Researcher: The target is endoribonuclease YbeY from Candidatus Moranbacteria.

Target sequence: MDIEIVGKTKKRIAGSFIEKIIKKTLAVSGKKVAGFSVSVVFADKGKILEINQKYRKINKATDILSFNYSSGYNKKKIEGELFLCPEVIEKSAKDQEVSFQKELAFVLSHGILHLLGFRHGKKMYKLQDNVCEILNPKS

Starting minibinder: SGKMARKLVNAADEAVEAYRQGKVSREYAEMLVVLLEKLIPRLKAAGPQYKPLVEYAKRVLSQLQEALQ

Backbone model:
Amino acid sequence: MDIEIVGKTKKRIAGSFIEKIIKKTLAVSGKKVAGFSVSVVFADKGKILEINQKYRKINKATDILSFNYSSGYNKKKIEGELFLCPEVIEKSAKDQEVSFQKELAFVLSHGILHLLGFRHGKKMYKLQDNVCEILNPKS
Amino acid sequence: SGKMARKLVNAADEAVEAYRQGKVSREYAEMLVVLLEKLIPRLKAAGPQYKPLVEYAKRVLSQLQEALQ
């Protein structure tokens, strides 16, 4: 398992916490993969809006964008790039009255489950909640 | 390290011929263009030791864009 964290952000985020979220999400998913390699790239609102506009034709900043670039060749291996916007996550955390760490765990686990081929639904959301509760057991 | 960047560029390089042969979708090839466009300035900012990888990525990006025309 290879996890690379790239870029700077004004919000201090421990790389070990990002790695813990990814590892726990992979564990609770029950998916077995031949290899797992991801880069987590921090993006400000402007940069993530540009990517969202170019790829999805959505003129809006978002919390995360996930790209599986091994999917054309090897369905058993996950090679991905995730663009993560701490600014959007921080606003969402404030709006929901939860900690930044809890919202980050929710958002990042969502991005990882999407890479693993999960679709939106009750099962996916339950797995995300499970990761959040494990990593943030106190309210 | 350049390990992840090289994985991405290698995947994109393989996708050039796969797209020309109709083995991968246009959407997949377009995704790789987006990823390479974001990778190149990131590698340049990371330092001059990545210059050969930057040149490789630029060549693959050009080939993908030509194939998508």

All structures and binding effects here are computed predictions, not experimental measurements.

The first trial is E14I+L32V+K38R. What do the original binder residues touch, and how does it fare?

Modeller: Glu14 in helix 1 grazes the target's Tyr73, and Leu32 in helix 2 grazes Tyr69. Lys38, also in helix 2, forms a salt bridge with the target's Glu50 and rests against Ile51 and Phe83. Predicted affinity is far lower after these replacements. The variant has no reliable placement, and the blame cannot be assigned to one change.

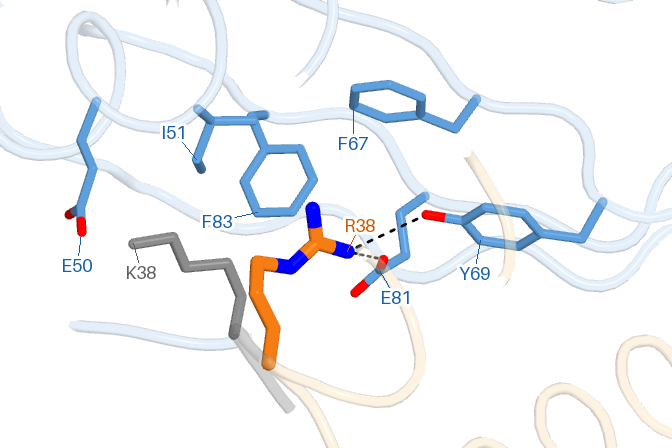
K38R with target residues including Glu50, Ile51 and Phe83; the old side chain is gray, the new one orange and the target's residues blue. Here and below, any dashes link polar atoms that lie close in one sampled model; the text counts only contacts that most of the models share.

Researcher: What about A15W, in helix 1?

Modeller: Ala15 only brushes the target's Tyr73. With tryptophan, the modelled interface deteriorates severely, leaving no dependable pose. There may be no room for so large a ring.

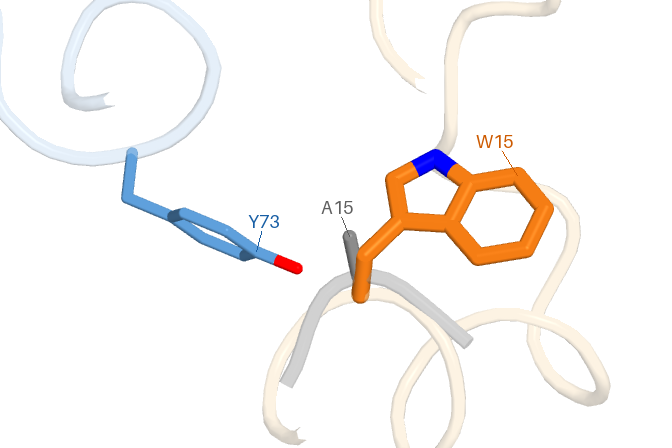
A15W laid onto the parent's pose, beside the target's Tyr73.

Researcher: And A11L+E14D+L35H?

Modeller: In helix 1, Ala11 sits against the target's Tyr69 and Glu14 skims Tyr73. Leu35 in helix 2 nestles among the target's Phe67, Tyr69 and Phe83. The combination is predicted to be very harmful, and no trustworthy pose emerges. Polar histidine may suit that aromatic patch poorly, although its effect is not isolated.

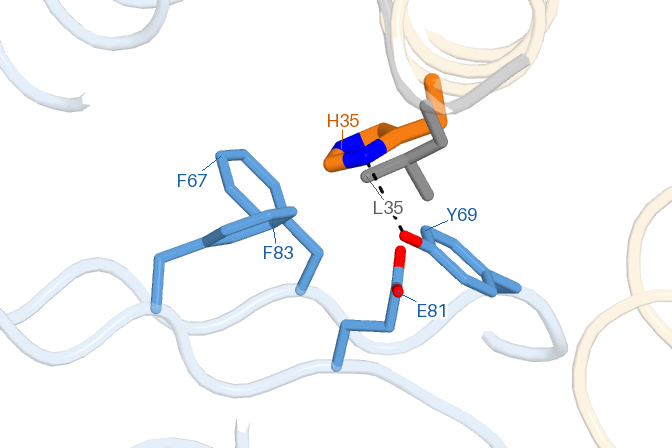
L35H with the target's Phe67, Tyr69, Glu81 and Phe83.

Researcher: How does L8K fare?

Modeller: Leu8, in helix 1, leans on the target's Tyr69. Predicted affinity decreases sharply, and the binder cannot be placed with confidence. Partly burying a charge against that ring is probably costly. The starting design remains the parent.

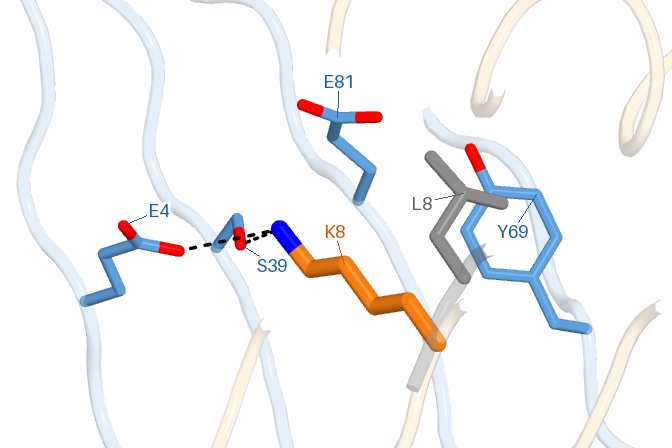
L8K with the target's Glu4, Ser39, Tyr69 and Glu81.

Researcher: What happens with E14H+E37N+P41E?

Modeller: Glu14 lightly touches the target's Tyr73. In helix 2, Glu37 forms a salt bridge with the target's Lys54, while Pro41 has no lasting contact. The modelled interface improves, and this becomes the parent.

Neither His14 nor Asn37 holds a contact, and Glu41 lies near the target's like-charged Glu50. The binder's Met4 trades the target's Asp2 for Val38, while its Ala18 and Arg42 lose Tyr73 and Val6, respectively. These contacts do not explain the gain.

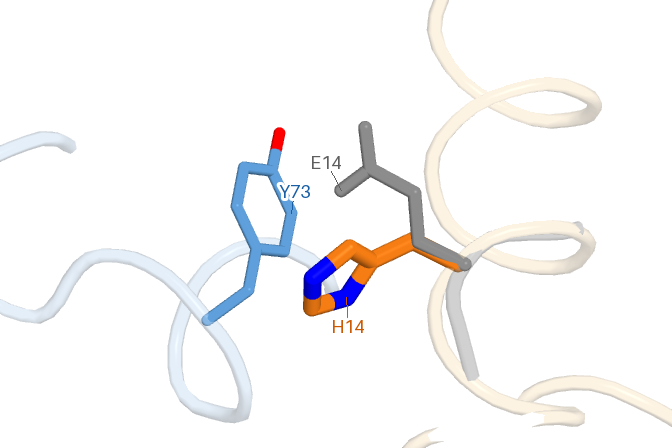
E14H beside the target's Tyr73.

Researcher: What does the reversal N37E do?

Modeller: Asn37 has no stable partner on the target. With glutamate back, predicted affinity increases, and the replacement is carried forward. The salt bridge to the target's Lys54 returns, which likely accounts for the improvement. It also suggests that the previous gain came from His14, Glu41 or both.

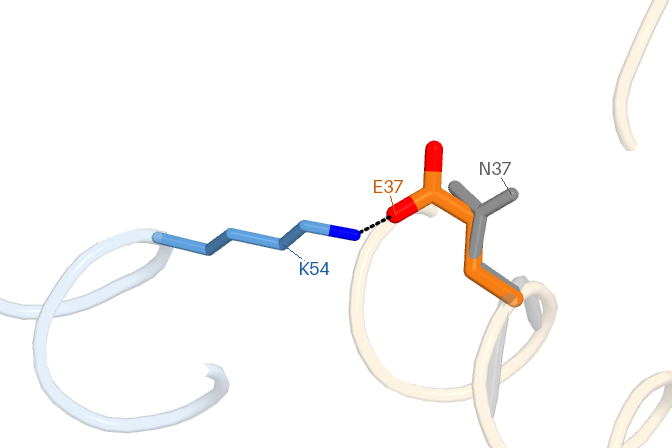
N37E beside the target's Lys54.

Researcher: And K38N?

Modeller: Lys38 pairs with the target's Glu50 and lies against Ile51 and Phe83, but is also near the target's positive Lys54. The replacement is predicted to be helpful and joins the parent. Asn38 keeps only the Phe83 contact, so relief of charge repulsion may outweigh the lost salt bridge.

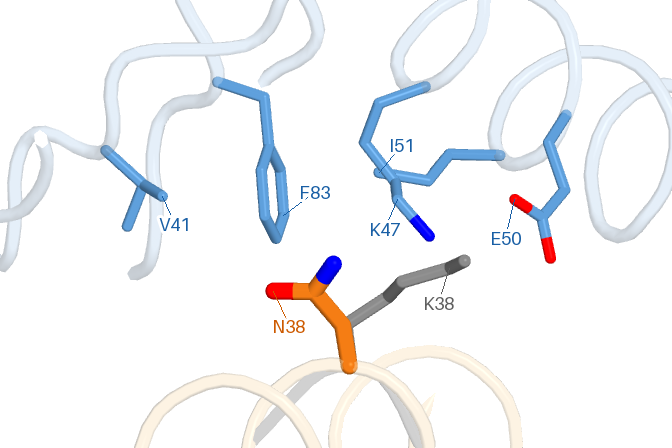
K38N with the target's Val41, Lys47, Glu50, Ile51 and Phe83.

Researcher: What comes of L8S?

Modeller: In this parent, Leu8 meets the target's Tyr69 and Glu81. Predicted affinity is much lower with serine. Ser8 reaches only Tyr69, and among other shifts, the binder's Lys7 loses its salt bridge to the target's Glu79. Together with L8K, this suggests that the position needs nonpolar bulk.

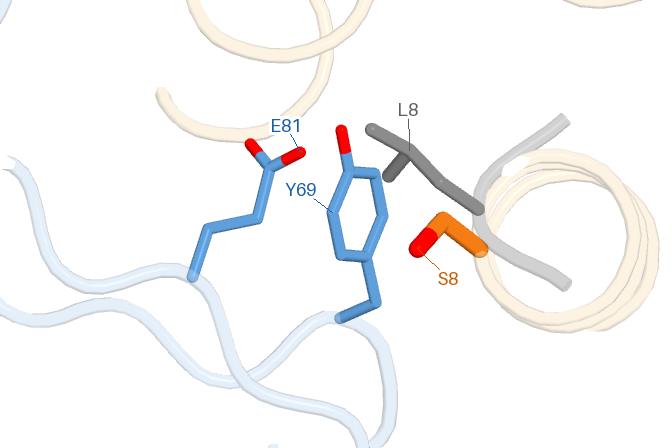
L8S with the target's Tyr69 and Glu81.

Researcher: How about K51R?

Modeller: Lys51, in the binder's helix 3, makes no persistent contact with the target. The replacement is predicted to be harmless, and the parent stays. Arg51 likewise finds no partner and keeps the same charge, presumably why little changes.

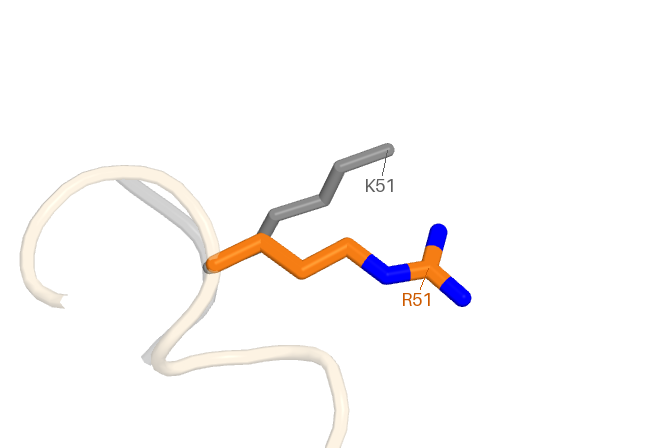
K51R, with no target residue near enough to draw.

Researcher: And E27M?

Modeller: Glu27, in helix 2, just brushes the target's Tyr55. Predicted affinity is about the same, so methionine is not kept. It touches Tyr55 just as lightly, suggesting a peripheral position where the charge matters little.

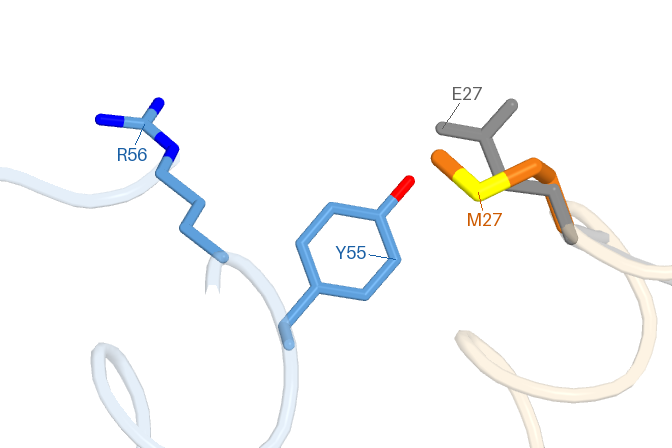
E27M with the target's Tyr55 and Arg56.

Researcher: What does M31R do?

Modeller: Met31, in helix 2, fits against the target's Tyr55, Phe67, Asn68 and Tyr69. The modelled interface deteriorates. Arg31 still meets Tyr55 and Phe67 and hydrogen bonds to the Tyr55 backbone, but gives up Asn68 and Tyr69. The binder's Tyr28 also loses its packing against the target's Tyr69 and Gly72. A flexible, uncharged side chain seems better suited to this largely aromatic surface.

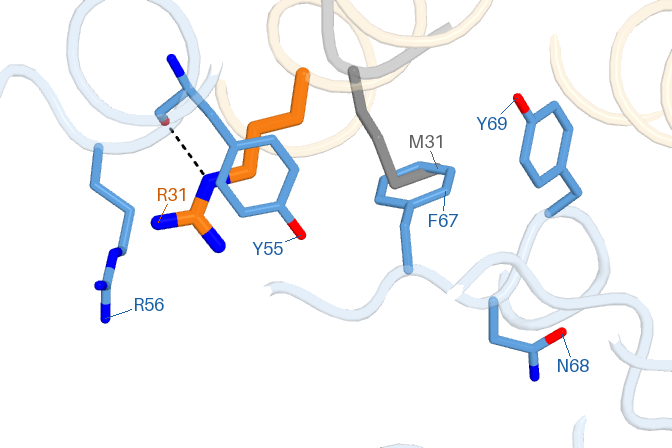
M31R with the target's Tyr55, Arg56, Phe67, Asn68 and Tyr69.

Researcher: What about the trial with L8F+Y28N+L35Y?

Modeller: Leu8 contacts the target's Tyr69 and Glu81, and Leu35 its Phe67, Tyr69 and Phe83. Tyr28, in helix 2, lies against the target's Tyr69 and Gly72 and hydrogen bonds to the Tyr69 backbone. Predicted affinity decreases steeply.

Phe8 spreads onto the target's Ser39, Glu79 and Gly80, and Tyr35 adds Tyr55 and a backbone hydrogen bond with Tyr69. Asn28 exchanges the tyrosine's contacts for a hydrogen bond to the target's Ser71. Losing that ring or crowding in two others could be responsible; the trial cannot separate them.

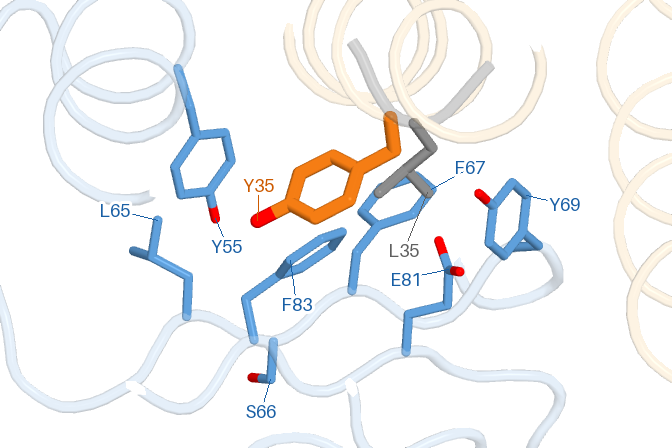
L35Y with target residues including Tyr55, Phe67, Tyr69 and Phe83.

Researcher: How does S1M fare?

Modeller: Ser1, in the binder's N-terminal loop, grazes the target's Glu4. Predicted affinity is essentially unchanged, and the parent stays. Met1 makes a backbone hydrogen bond with Glu4 and touches the target's Val6, while the binder's Leu8 loses Glu81. The changes may cancel, or contacts at a chain end may count for little.

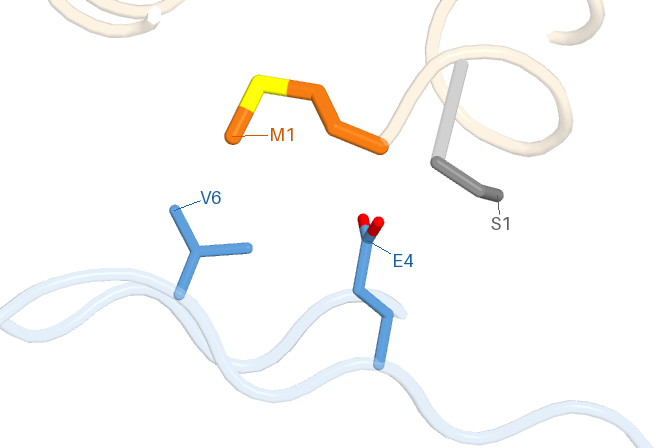
S1M with the target's Glu4 and Val6.

Researcher: And A11L on its own?

Modeller: Ala11 now rests against the target's Tyr69 and Tyr73. Leucine is predicted to be harmful. It keeps both contacts and adds Ser70, and the binder's His14, Ala15 and Tyr28 pick up Tyr73, though its Leu8 loses Glu81. The added contacts do not explain the decline; perhaps the larger side chain disturbs how helix 1 sits.

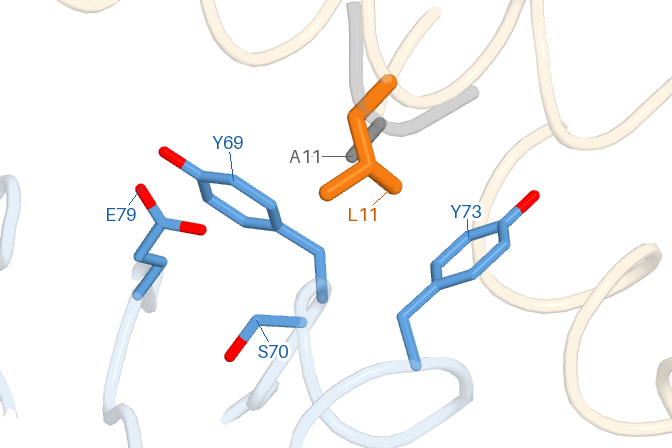
A11L with the target's Tyr69, Ser70, Tyr73 and Glu79.

Researcher: What happens with E27I+E37M+R42A?

Modeller: All lie in helix 2. Glu27 skims the target's Tyr55, Glu37 pairs with its Lys54, and Arg42 pairs with its Glu81 while touching Val41. The modelled interface deteriorates greatly. Ile27 still skims Tyr55, Met37 hardly reaches Lys54, and Ala42 holds no contact. Losing the salt bridges is the likely cause, consistent with the benefit of N37E, though no replacement is isolated here.

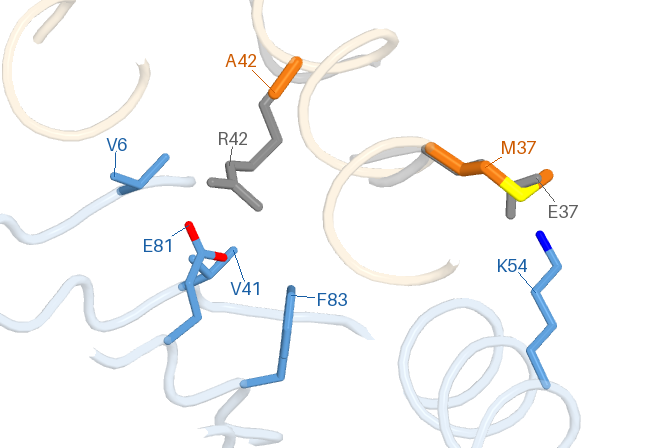
R42A and E37M with the target's Val6, Val41, Lys54, Glu81 and Phe83.

Researcher: What about Y56R?

Modeller: The binder's Tyr56, in helix 3, has no regular contact with the target. Predicted affinity holds about level, and arginine is not adopted. It makes no steady contact either, so the position probably lies outside the interface.

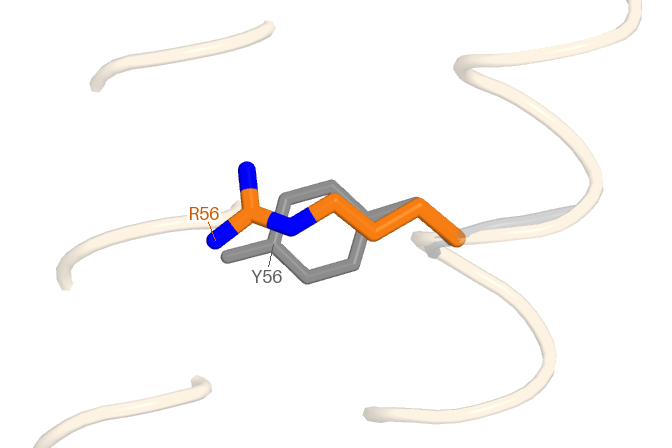
Y56R, with no target residue near enough to draw.

Researcher: And K7N?

Modeller: Lys7, in helix 1, forms a salt bridge with the target's Glu79. The replacement is predicted to be harmless but is not kept. Asn7 only brushes Tyr69 and Glu79, while the binder's Met4 gains the target's Asp2 and Ile3. Either the bridge contributes little or the new packing may compensate.

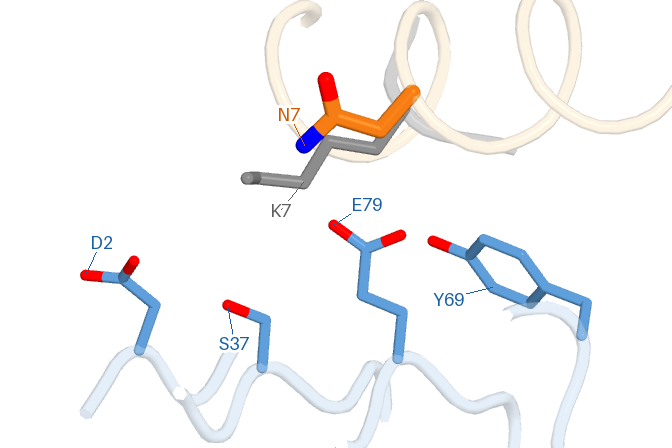
K7N with the target's Asp2, Ser37, Tyr69 and Glu79.

Researcher: Which variant ranks highest overall?

Modeller: The one carrying E14H+K38N+P41E, with Glu37 restored. Its modelled interface is confident, and its predicted affinity is far higher than the starting design's. Here Glu41 forms a salt bridge with the target's Lys47, although it remains near Glu50.

Final sequence: SGKMARKLVNAADHAVEAYRQGKVSREYAEMLVVLLENLIERLKAAGPQYKPLVEYAKRVLSQLQEALQ

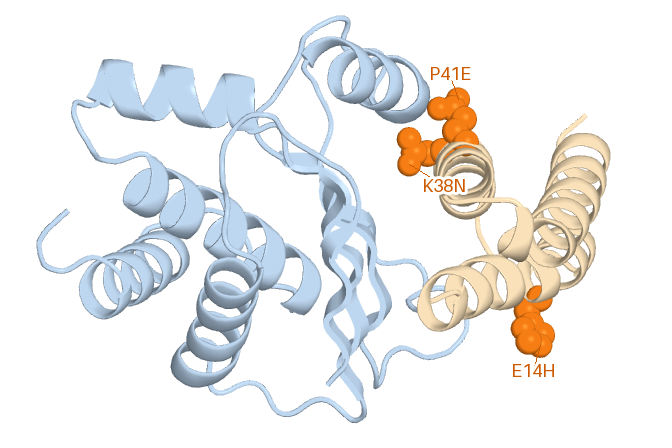
The final complex, with the target pale blue, the binder pale orange and side chains that differ from the start as orange spheres.

Researcher: What does this target want from a binder?

Modeller: The predictions favor a closely fitted nonpolar center, with the binder's Leu8, Met31 and Leu35 covering the patch formed by the target's Tyr55, Phe67, Tyr69 and Phe83. Beside it, the binder's Tyr28 holds the target's Tyr69 loop, and alanine is preferred at binder positions 11 and 15. At the rim, they favor the binder's Glu37 facing Lys54, its Arg42 facing Glu81, and neutral asparagine over lysine at 38. Support for Tyr28, Leu35 and Arg42, as for His14 and Glu41, comes only from combined replacements.

They disfavor positive charge at binder positions 8 and 31, a small polar residue at 8, bulk at 11 or 15, and removing the Glu37 and Arg42 salt bridges together. Positions 1, 7, 27, 51 and 56 tolerate the single replacements tried, and extra contacts alone do not ensure higher predicted affinity.